The target is an HTH gntR-type domain-containing protein from Actinomycetes.

Target sequence: MMEFDPTRPKWQQIADVIRQRIASGEYPARHLVSEVRLESEFGVARTTVRKATAELRDEGLIVTTRGMGSFVSDRNPPEGERQGAE

Starting minibinder sequence: SLPDELERMVKKSNGDFDVLVYVLVQVIRMFAERKISRRRAERIFRLVRKEIKKSGNKEMVRRLRKLVERKARKNGLPSEIPEFKKIVFGE

Predicted starting complex, target first:
């Protein structure tokens, strides 16, 4: 269980941890970001986890597919050059 | 230290979006919290710029620019946005 710095919001610290896991490759592209597992891992309420994941989504690090869950985004955005199709 | 780690991460990043996002978010937050000097933050920003230029990914640049703007605002630094963008993206 992570020890939280009491001077910072818990959701922010959780987002930092997940962001670092994504950057290091511990969470590769398409890795499931499970709210239930994160609640258990960090010992926090669902709403705290959801605030952290909302921030990561805002940053483009995870995507949420309704009915499927949240997943780590592809590591790099597609280039808009000659292969500009999505 | 965290600033040293962030510099190493940028140098090894090969311009990967998720690494550059992590670094920019941490530096902007630490700057707002006065846990990193302006000179050190600007050095890391210049390293990020070097990686961005090596990648040549225009969509990545667009997304990182929005990220810098958003994070600076969320951390109470709207007046820093022009200078941050100048250093990171060459404006």
């Amino acid at each position: 269980m992570m020890e939280f710095d009491p001077t910072r919001p818990k959701w922010q610290q959780i987002a930092d941890v997940i962001r670092q896991r994504i950057a290091s490759g511990e969470y590769p592209a398409r890795h499931l970001v499970s709210e239930v597992r994160l609640e258990s891992e960090f010992g926090v309420a669902r709403t705290t986890v959801r605030k952290a994941t909302a921030e990561l989504r805002d940053e483009g690090l995870i995507v949420t597919t309704r009915g499927m869950g949240s997943f780590v985004s592809d590591r790099n955005p597609p280039e808009g050059e000659r292969q500009g199709a999505e | 230290s965290l600033p040293d780690e962030l510099e190493r991460m940028v140098k090894k990043s090969n311009g990967d979006f998720d690494v550059l996002v992590y670094v920019l978010v941490q530096v902007i937050r630490m700057f707002a919290e006065r846990k990193i000097s302006r000179r050190r933050a600007e050095r890391i920003f210049r390293l990020v710029r070097k990686e961005i230029k090596k990648s040549g990914n225009k969509e990545m640049v667009r997304r990182l620019r929005k990220l810098v703007e958003r994070k600076a605002r969320k951390n109470g630094l709207p007046s820093e946005i022009p200078e941050f963008k100048k250093i990171v993206f060459g404006e």

All structures here were modeled, so every effect on binding is a prediction rather than a measurement.

## Design 1: E59K

The binder was modified through E59K, and its predicted affinity fell relative to the starting design. Binder Glu59, in helix 4, had rested against target Pro77, whereas the lysine found no lasting partner. Some new contacts formed elsewhere, but binder Asp16 lost its hold on target Arg75 and Asn76, which may have contributed. The start remained the running best.

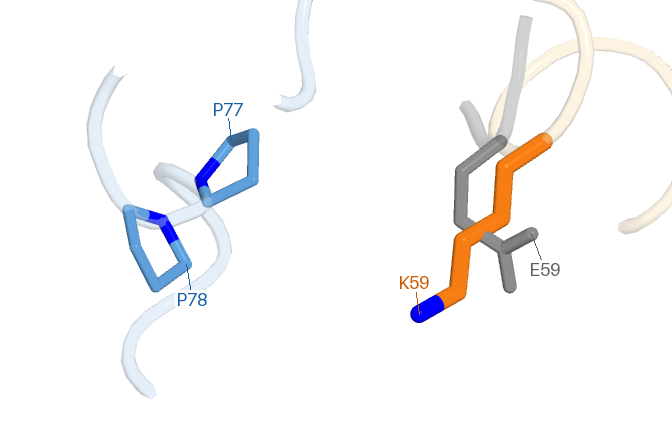
E59K near target Pro77 and Pro78, with the old side chain in gray, the new one in orange and target residues in blue. These views use one predicted model apiece and draw its polar contacts as dashes; the description keeps to bonds found in a majority of the models.

## Design 2: V25L

V25L greatly weakened predicted binding and was dropped. Binder Val25, in helix 2, had packed against target Arg19, and with leucine the complex could not be modeled reliably. Both residues are hydrophobic, so the longer side chain may simply not have fitted.

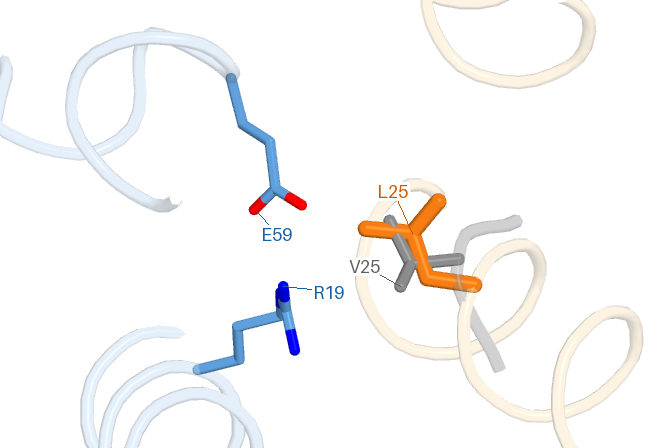
V25L with target Arg19 and Glu59.

## Design 3: Q26K and N57K

Versus the running best, the Q26K and N57K variant was probably a far weaker binder, and it was discarded. Binder Gln26 had only grazed target Asp16 and Arg19, and Lys26 made no stable contact. Asn57, in a binder loop, had hydrogen-bonded to the backbone of target Pro77 and lain against Glu79, while Lys57 merely brushed Asn76. The binder shifted, and its Phe17 lost target Asn76 and Pro77. Neither mutation could be blamed individually.

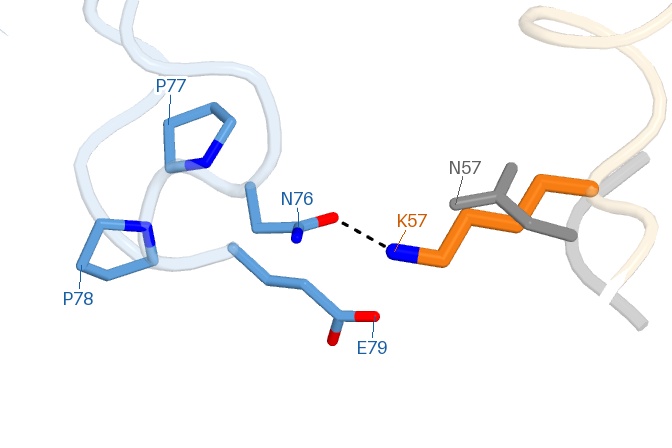
N57K with target Asn76, Pro77, Pro78 and Glu79.

## Design 4: Y22F

Following Y22F, predicted affinity decreased sharply from that of the running best, which stayed in place. Binder Tyr22, in helix 2, had lain across target Arg19, Gln20 and Ala23, but the phenylalanine variant yielded no trustworthy pose. Only a hydroxyl was removed. It may have suited these polar surroundings, although the contacts did not reveal its role.

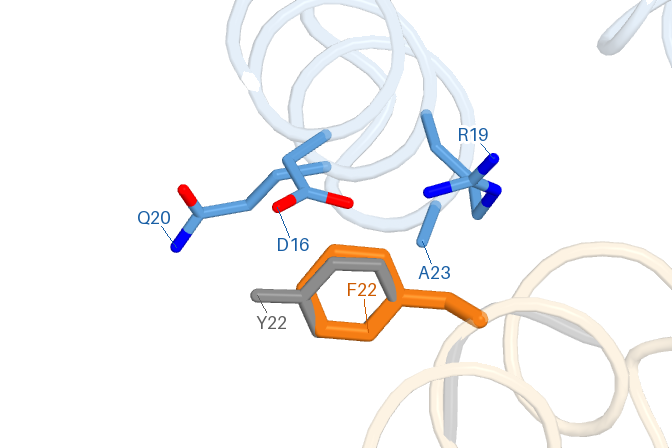
Y22F superimposed on the earlier design's pose, with target Asp16, Arg19, Gln20 and Ala23.

## Design 5: V25E

Against the running best, V25E was predicted to leave a much poorer binder, and it was not kept. Glutamate could in principle have paired with target Arg19, which the valine had touched, yet no dependable pose emerged. Together with the leucine result, this suggested a need for a compact, nonpolar side chain.

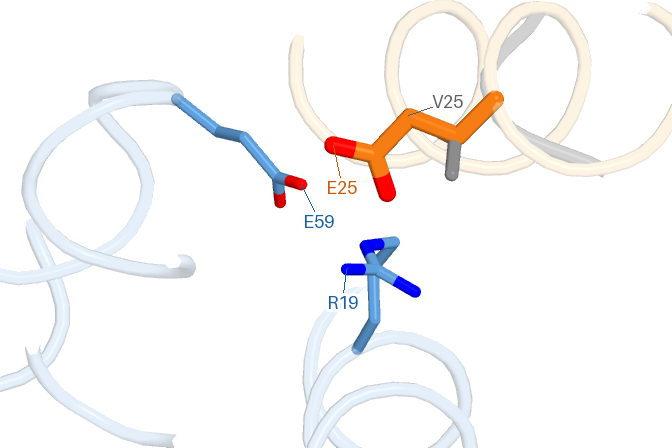
V25E overlaid on the earlier design's pose, with target Arg19 and Glu59.

## Design 6: E5R and E33K

With E5R and E33K, the binder's computed affinity fell steeply, and both were set aside. Binder position 5, in helix 1, had no consistent target contact with either residue. In helix 2, Glu33 had skimmed target Arg8 and Gln12, and Lys33 put a positive charge near Arg8. Binder Asp16 and Met60 also lost contact with target Asn76. Repulsion was possible, but the pairing left the cause unresolved.

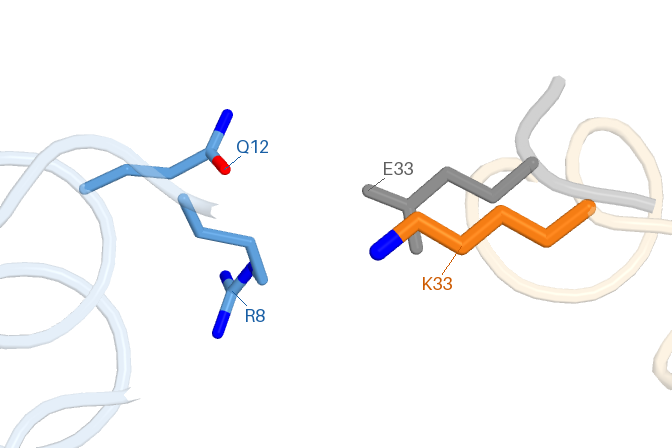
E33K with target Arg8 and Gln12.

## Design 7: V19E

V19E severely weakened modeled binding and was rejected. Binder Val19, in helix 2, had sat against target Ala23, and the glutamate variant could not be placed with confidence. An alanine methyl offers nothing to compensate a carboxylate for losing water, which may explain the preference for valine.

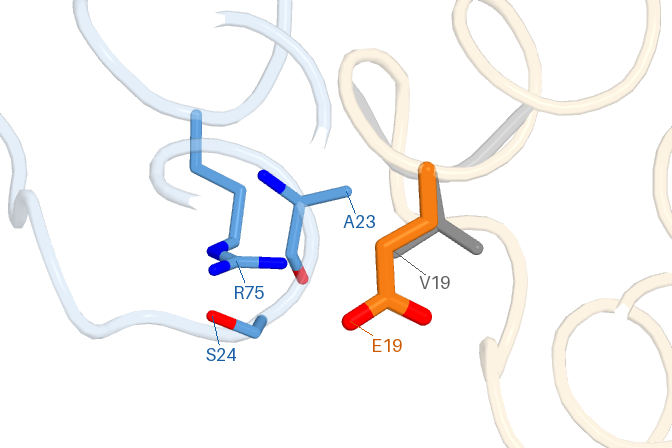
V19E laid onto the earlier design's pose, with target Ala23, Ser24 and Arg75.

## Design 8: R29N and E59S

The variant carrying R29N and E59S was probably a weaker binder than the running best, and it went no further. Binder Arg29, in helix 2, had formed a salt bridge with target Asp16 while lying against the like-charged Arg8. The shorter asparagine scarcely reached that aspartate. Binder Ser59 gave up the contact with target Pro77, and Phe17 lost target Asn76 and Pro77. Either mutation could have been responsible.

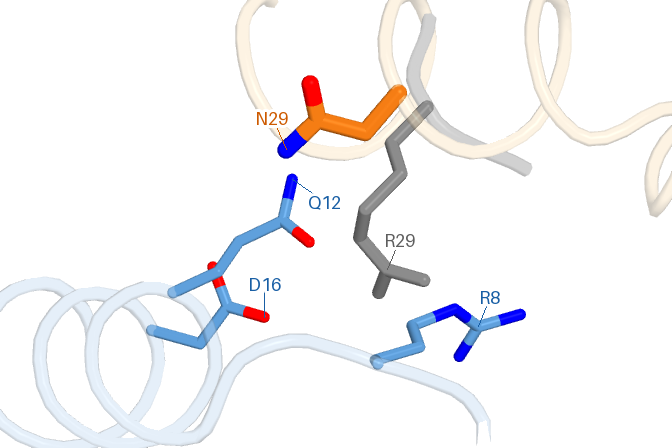
R29N with target Arg8, Gln12 and Asp16.

## Design 9: D18N

Predicted affinity following D18N increased over the running best, and this design took its place. Binder Asp18, in helix 2, had touched target Ile22 and Ala23 and formed a salt bridge with Arg75. Asparagine gave up that bridge, packed against target Ile22 and Leu61, and hydrogen-bonded to the backbone of Ser73. Binder Phe17 gained a backbone-to-backbone hydrogen bond with target Arg75, although binder Asp16 and Met60 let go of Asn76.

A neutral amide is probably easier to bury beside hydrophobic residues than a carboxylate, and it can also donate a hydrogen bond to a backbone carbonyl.

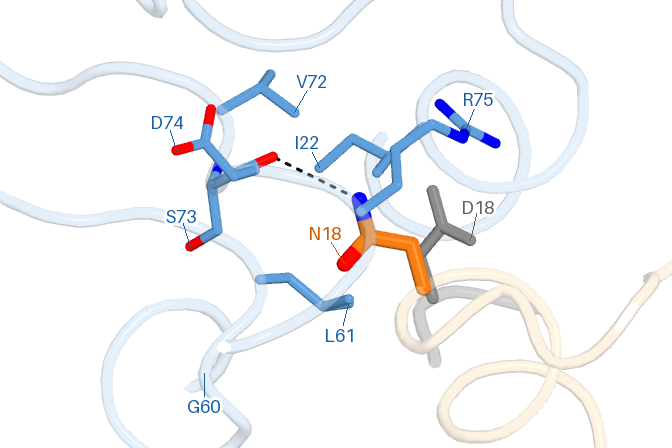
D18N with target Ile22, Leu61, Ser73 and Arg75 among the surrounding residues.

## Design 10: D16N

D16N was predicted to leave binding about unchanged, so the D18N design remained the running best. In the loop before helix 2, binder Asn16 still lay against target Arg75 but lacked the aspartate's salt bridge. That charge pair apparently added little.

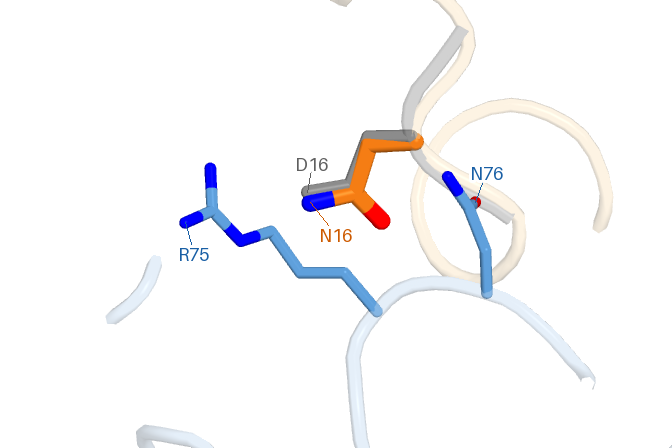
D16N with target Arg75 and Asn76.

## Design 11: G15T

The binder was altered through G15T, and its modeled affinity held roughly steady. Glycine and threonine at this binder loop position both made only glancing contact with target Asn76. There seemed to be room for a side chain but little for it to engage, and glycine was retained.

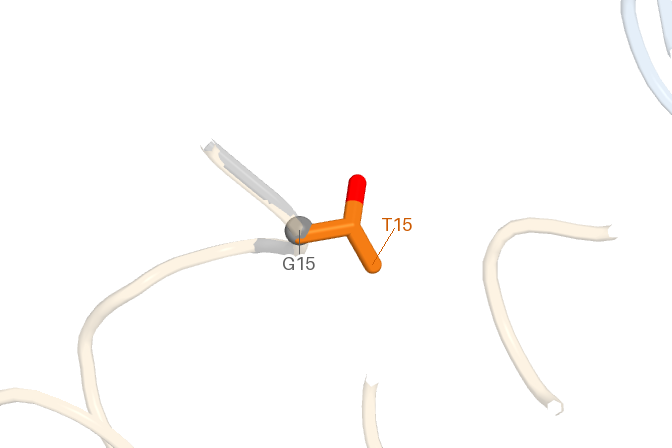
G15T, with no target residue close enough to be drawn.

## Design 12: V25E and K58Q

V25E with K58Q greatly weakened predicted binding, and neither was adopted. This time binder Glu25 did form a salt bridge with target Arg19, but it also sat near the target's acidic Asp16 and Glu59, which plausibly offset the attraction. Binder position 58, in helix 4, had no regular partner before or after. Since V25E alone had been very costly, it was the likelier cause.

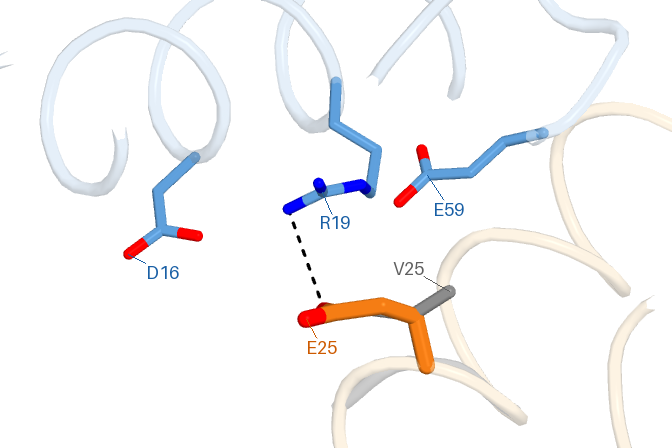
V25E with target Asp16, Arg19 and Glu59.

## Design 13: R29Q and E33R

The R29Q and E33R variant was probably a stronger binder than the running best, and it became the new one. Binder Arg29 had bridged to target Asp16 while close to the positive Arg8 and Arg19. Gln29 hydrogen-bonded to the same aspartate without that repulsion. Binder Glu33 had lacked a steady partner, whereas Arg33 formed a salt bridge with target Asp5 and lay against Arg8 despite their shared charge. Binder Gln26 also gained a hydrogen bond to target Arg19. Both mutations offered plausible benefits, and the credit could not be divided.

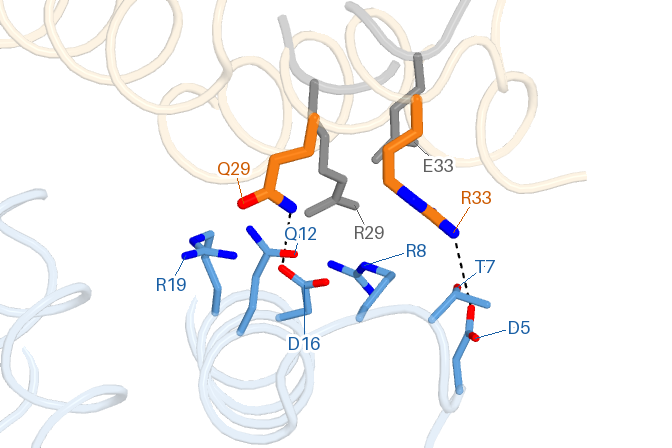
R29Q and E33R with target Asp5, Arg8, Asp16 and Arg19 among the nearby residues.

## Design 14: Q26M and R33E

After Q26M and R33E, computed affinity was maintained at about the level of the running best, which was kept. Binder Met26 traded the hydrogen bond to target Arg19 for packing against target Asp16. Binder Glu33 paired with target Arg8, where the arginine had paired with Asp5. With both charges on offer, this patch seemed able to accept either sign, though the two mutations might have offset each other.

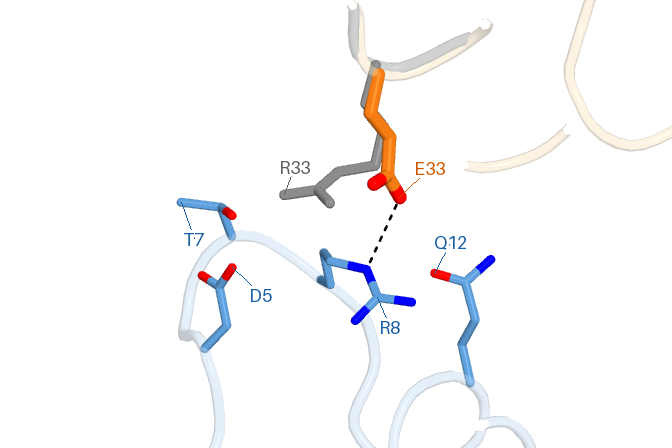
R33E with target Asp5, Thr7, Arg8 and Gln12.

## Design 15: K58N and R70K

K58N and R70K were predicted to leave an essentially unchanged binder and were not carried forward. Binder position 58 stayed peripheral, brushing target Glu81 and Arg82 instead of Glu79. In helix 4, Arg70 had bridged to target Glu55 and hydrogen-bonded to the backbone of Asp58, while Lys70 formed a salt bridge with Asp58. Either basic residue appeared to suit this acidic patch.

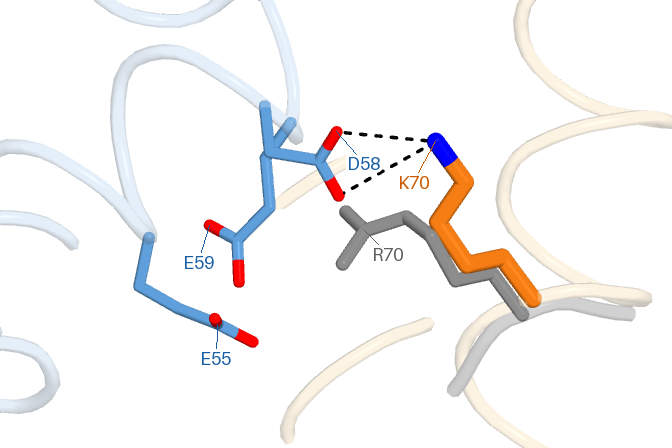
R70K with target Glu55, Asp58 and Glu59.

## Design 16: V21W

When V21W was introduced, the binder's predicted affinity plunged, and the running best stood. Binder Val21, in helix 2, had made a hydrophobic contact with target Leu61. Tryptophan gave no credible pose, probably because its large indole could not fit between the chains.

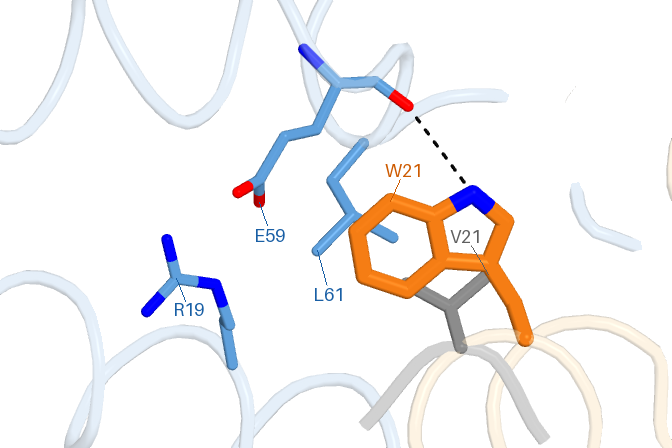
V21W with target Arg19, Glu59 and Leu61.

## Design 17: E59K

E59K, now made alongside D18N, R29Q and E33R, had little effect on predicted binding and was left out. Binder Glu59 had touched target Pro77 and Glu79, while lysine only grazed Pro78. The same mutation had hurt the starting design, so its cost seemed to depend on the rest of the interface.

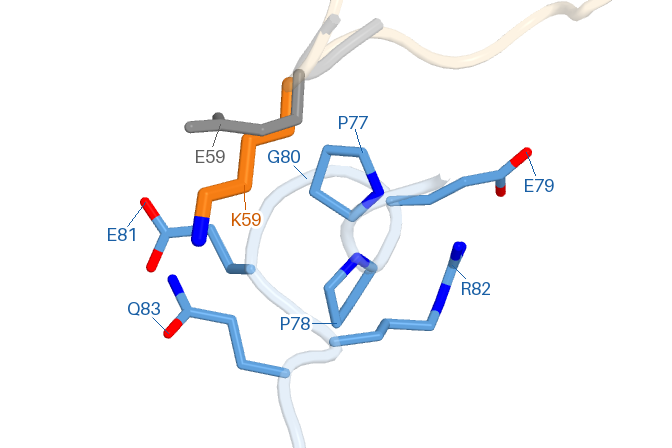
E59K with the target stretch from Pro77 to Gln83.

## Design 18: V25D and K74N

Versus the running best, the V25D and K74N variant was probably much the weaker binder, and it was abandoned. Like glutamate earlier, binder Asp25 bridged to target Arg19 but lay near target Asp16 and Glu59. In helix 4, Asn74 lost the lysine's salt bridge to target Glu55, and binder Gln26 switched from target Arg19 to Asp16. The result matched the other Val25 replacements, although K74N may have shared the blame.

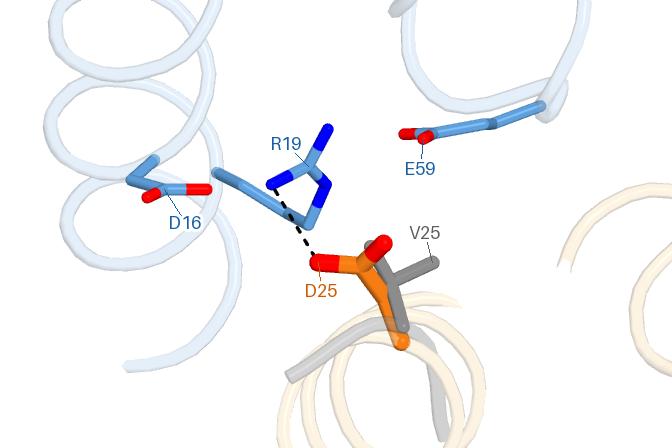
V25D with target Asp16, Arg19 and Glu59.

## Design 19: F17R

Modeled affinity following F17R was roughly maintained, and the running best was not replaced. Binder Phe17, in helix 2, had packed against target Gly60 and Pro77 and made backbone hydrogen bonds to Arg75 and Asn76. Arginine instead hydrogen-bonded to the backbone of target Gly60 and Asp74, while binder Asn57, Glu59 and Met60 all lost target Pro77. Binder Asn18 also recovered its bond to the target Ser73 backbone. The polar gains may have balanced the lost packing.

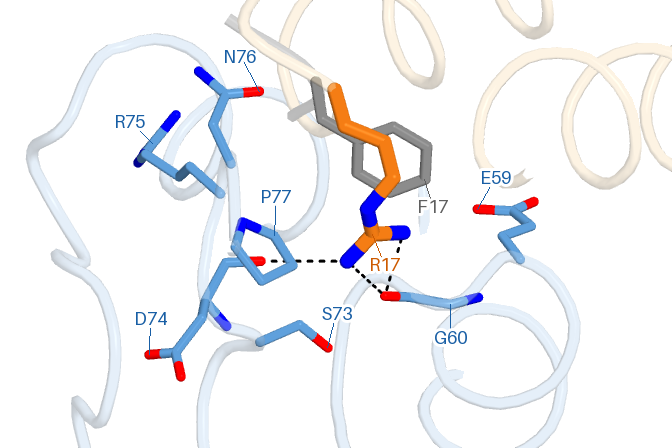
F17R with target Gly60, Asp74, Arg75, Asn76 and Pro77 among the residues drawn.

## The final design and the target's preferences

Design 13, carrying D18N, R29Q and E33R, was the overall best. It had a confidently modeled interface and was predicted to bind far better than the start.

Final sequence: SLPDELERMVKKSNGDFNVLVYVLVQVIQMFARRKISRRRAERIFRLVRKEIKKSGNKEMVRRLRKLVERKARKNGLPSEIPEFKKIVFGE

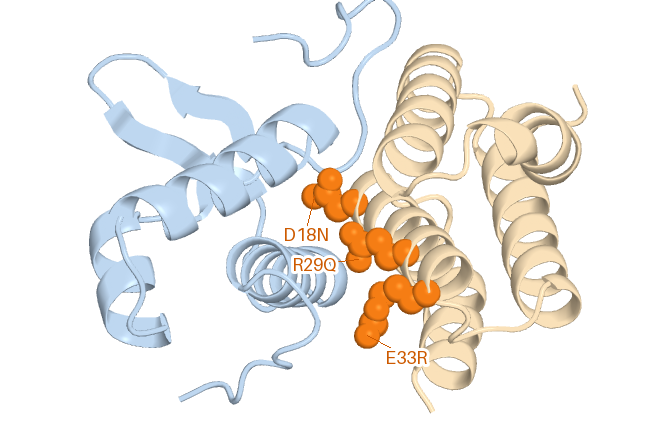
The final complex, with the target in pale blue, the binder in pale orange and side chains that differ from the start as orange spheres.

The predictions favored a closely fitted helix 2 as the core of the interface. They called for small hydrophobic side chains at binder positions 19, 21 and 25, where valines met target Ala23, Leu61 and Arg19, and for tyrosine at 22 across target Arg19, Gln20 and Ala23. At binder position 18, beside target Ile22 and Leu61, they preferred a neutral amide to an acid, the only improvement traced to a single mutation.

Farther along that helix, the models favored Gln29 facing target Asp16 together with Arg33 near target Asp5, although glutamate at 33 was tolerated alongside Met26. On helix 4, basic residues at binder positions 70, 71 and 74 complemented target Glu55, Asp58 and Glu59, but their individual value was not isolated. Binder positions 15, 16, 17 and 59, facing the target loop around Arg75 to Pro77, accepted substitutions in the improved designs without predicted gain.

The predictions argued against added bulk at binder positions 21 and 25, acids at 19 and 25, and removal of the Tyr22 hydroxyl. They also gave little reason to pursue salt bridges for their own sake: the designs that formed one from position 25 fared much worse, while giving one up at position 18 improved predicted binding.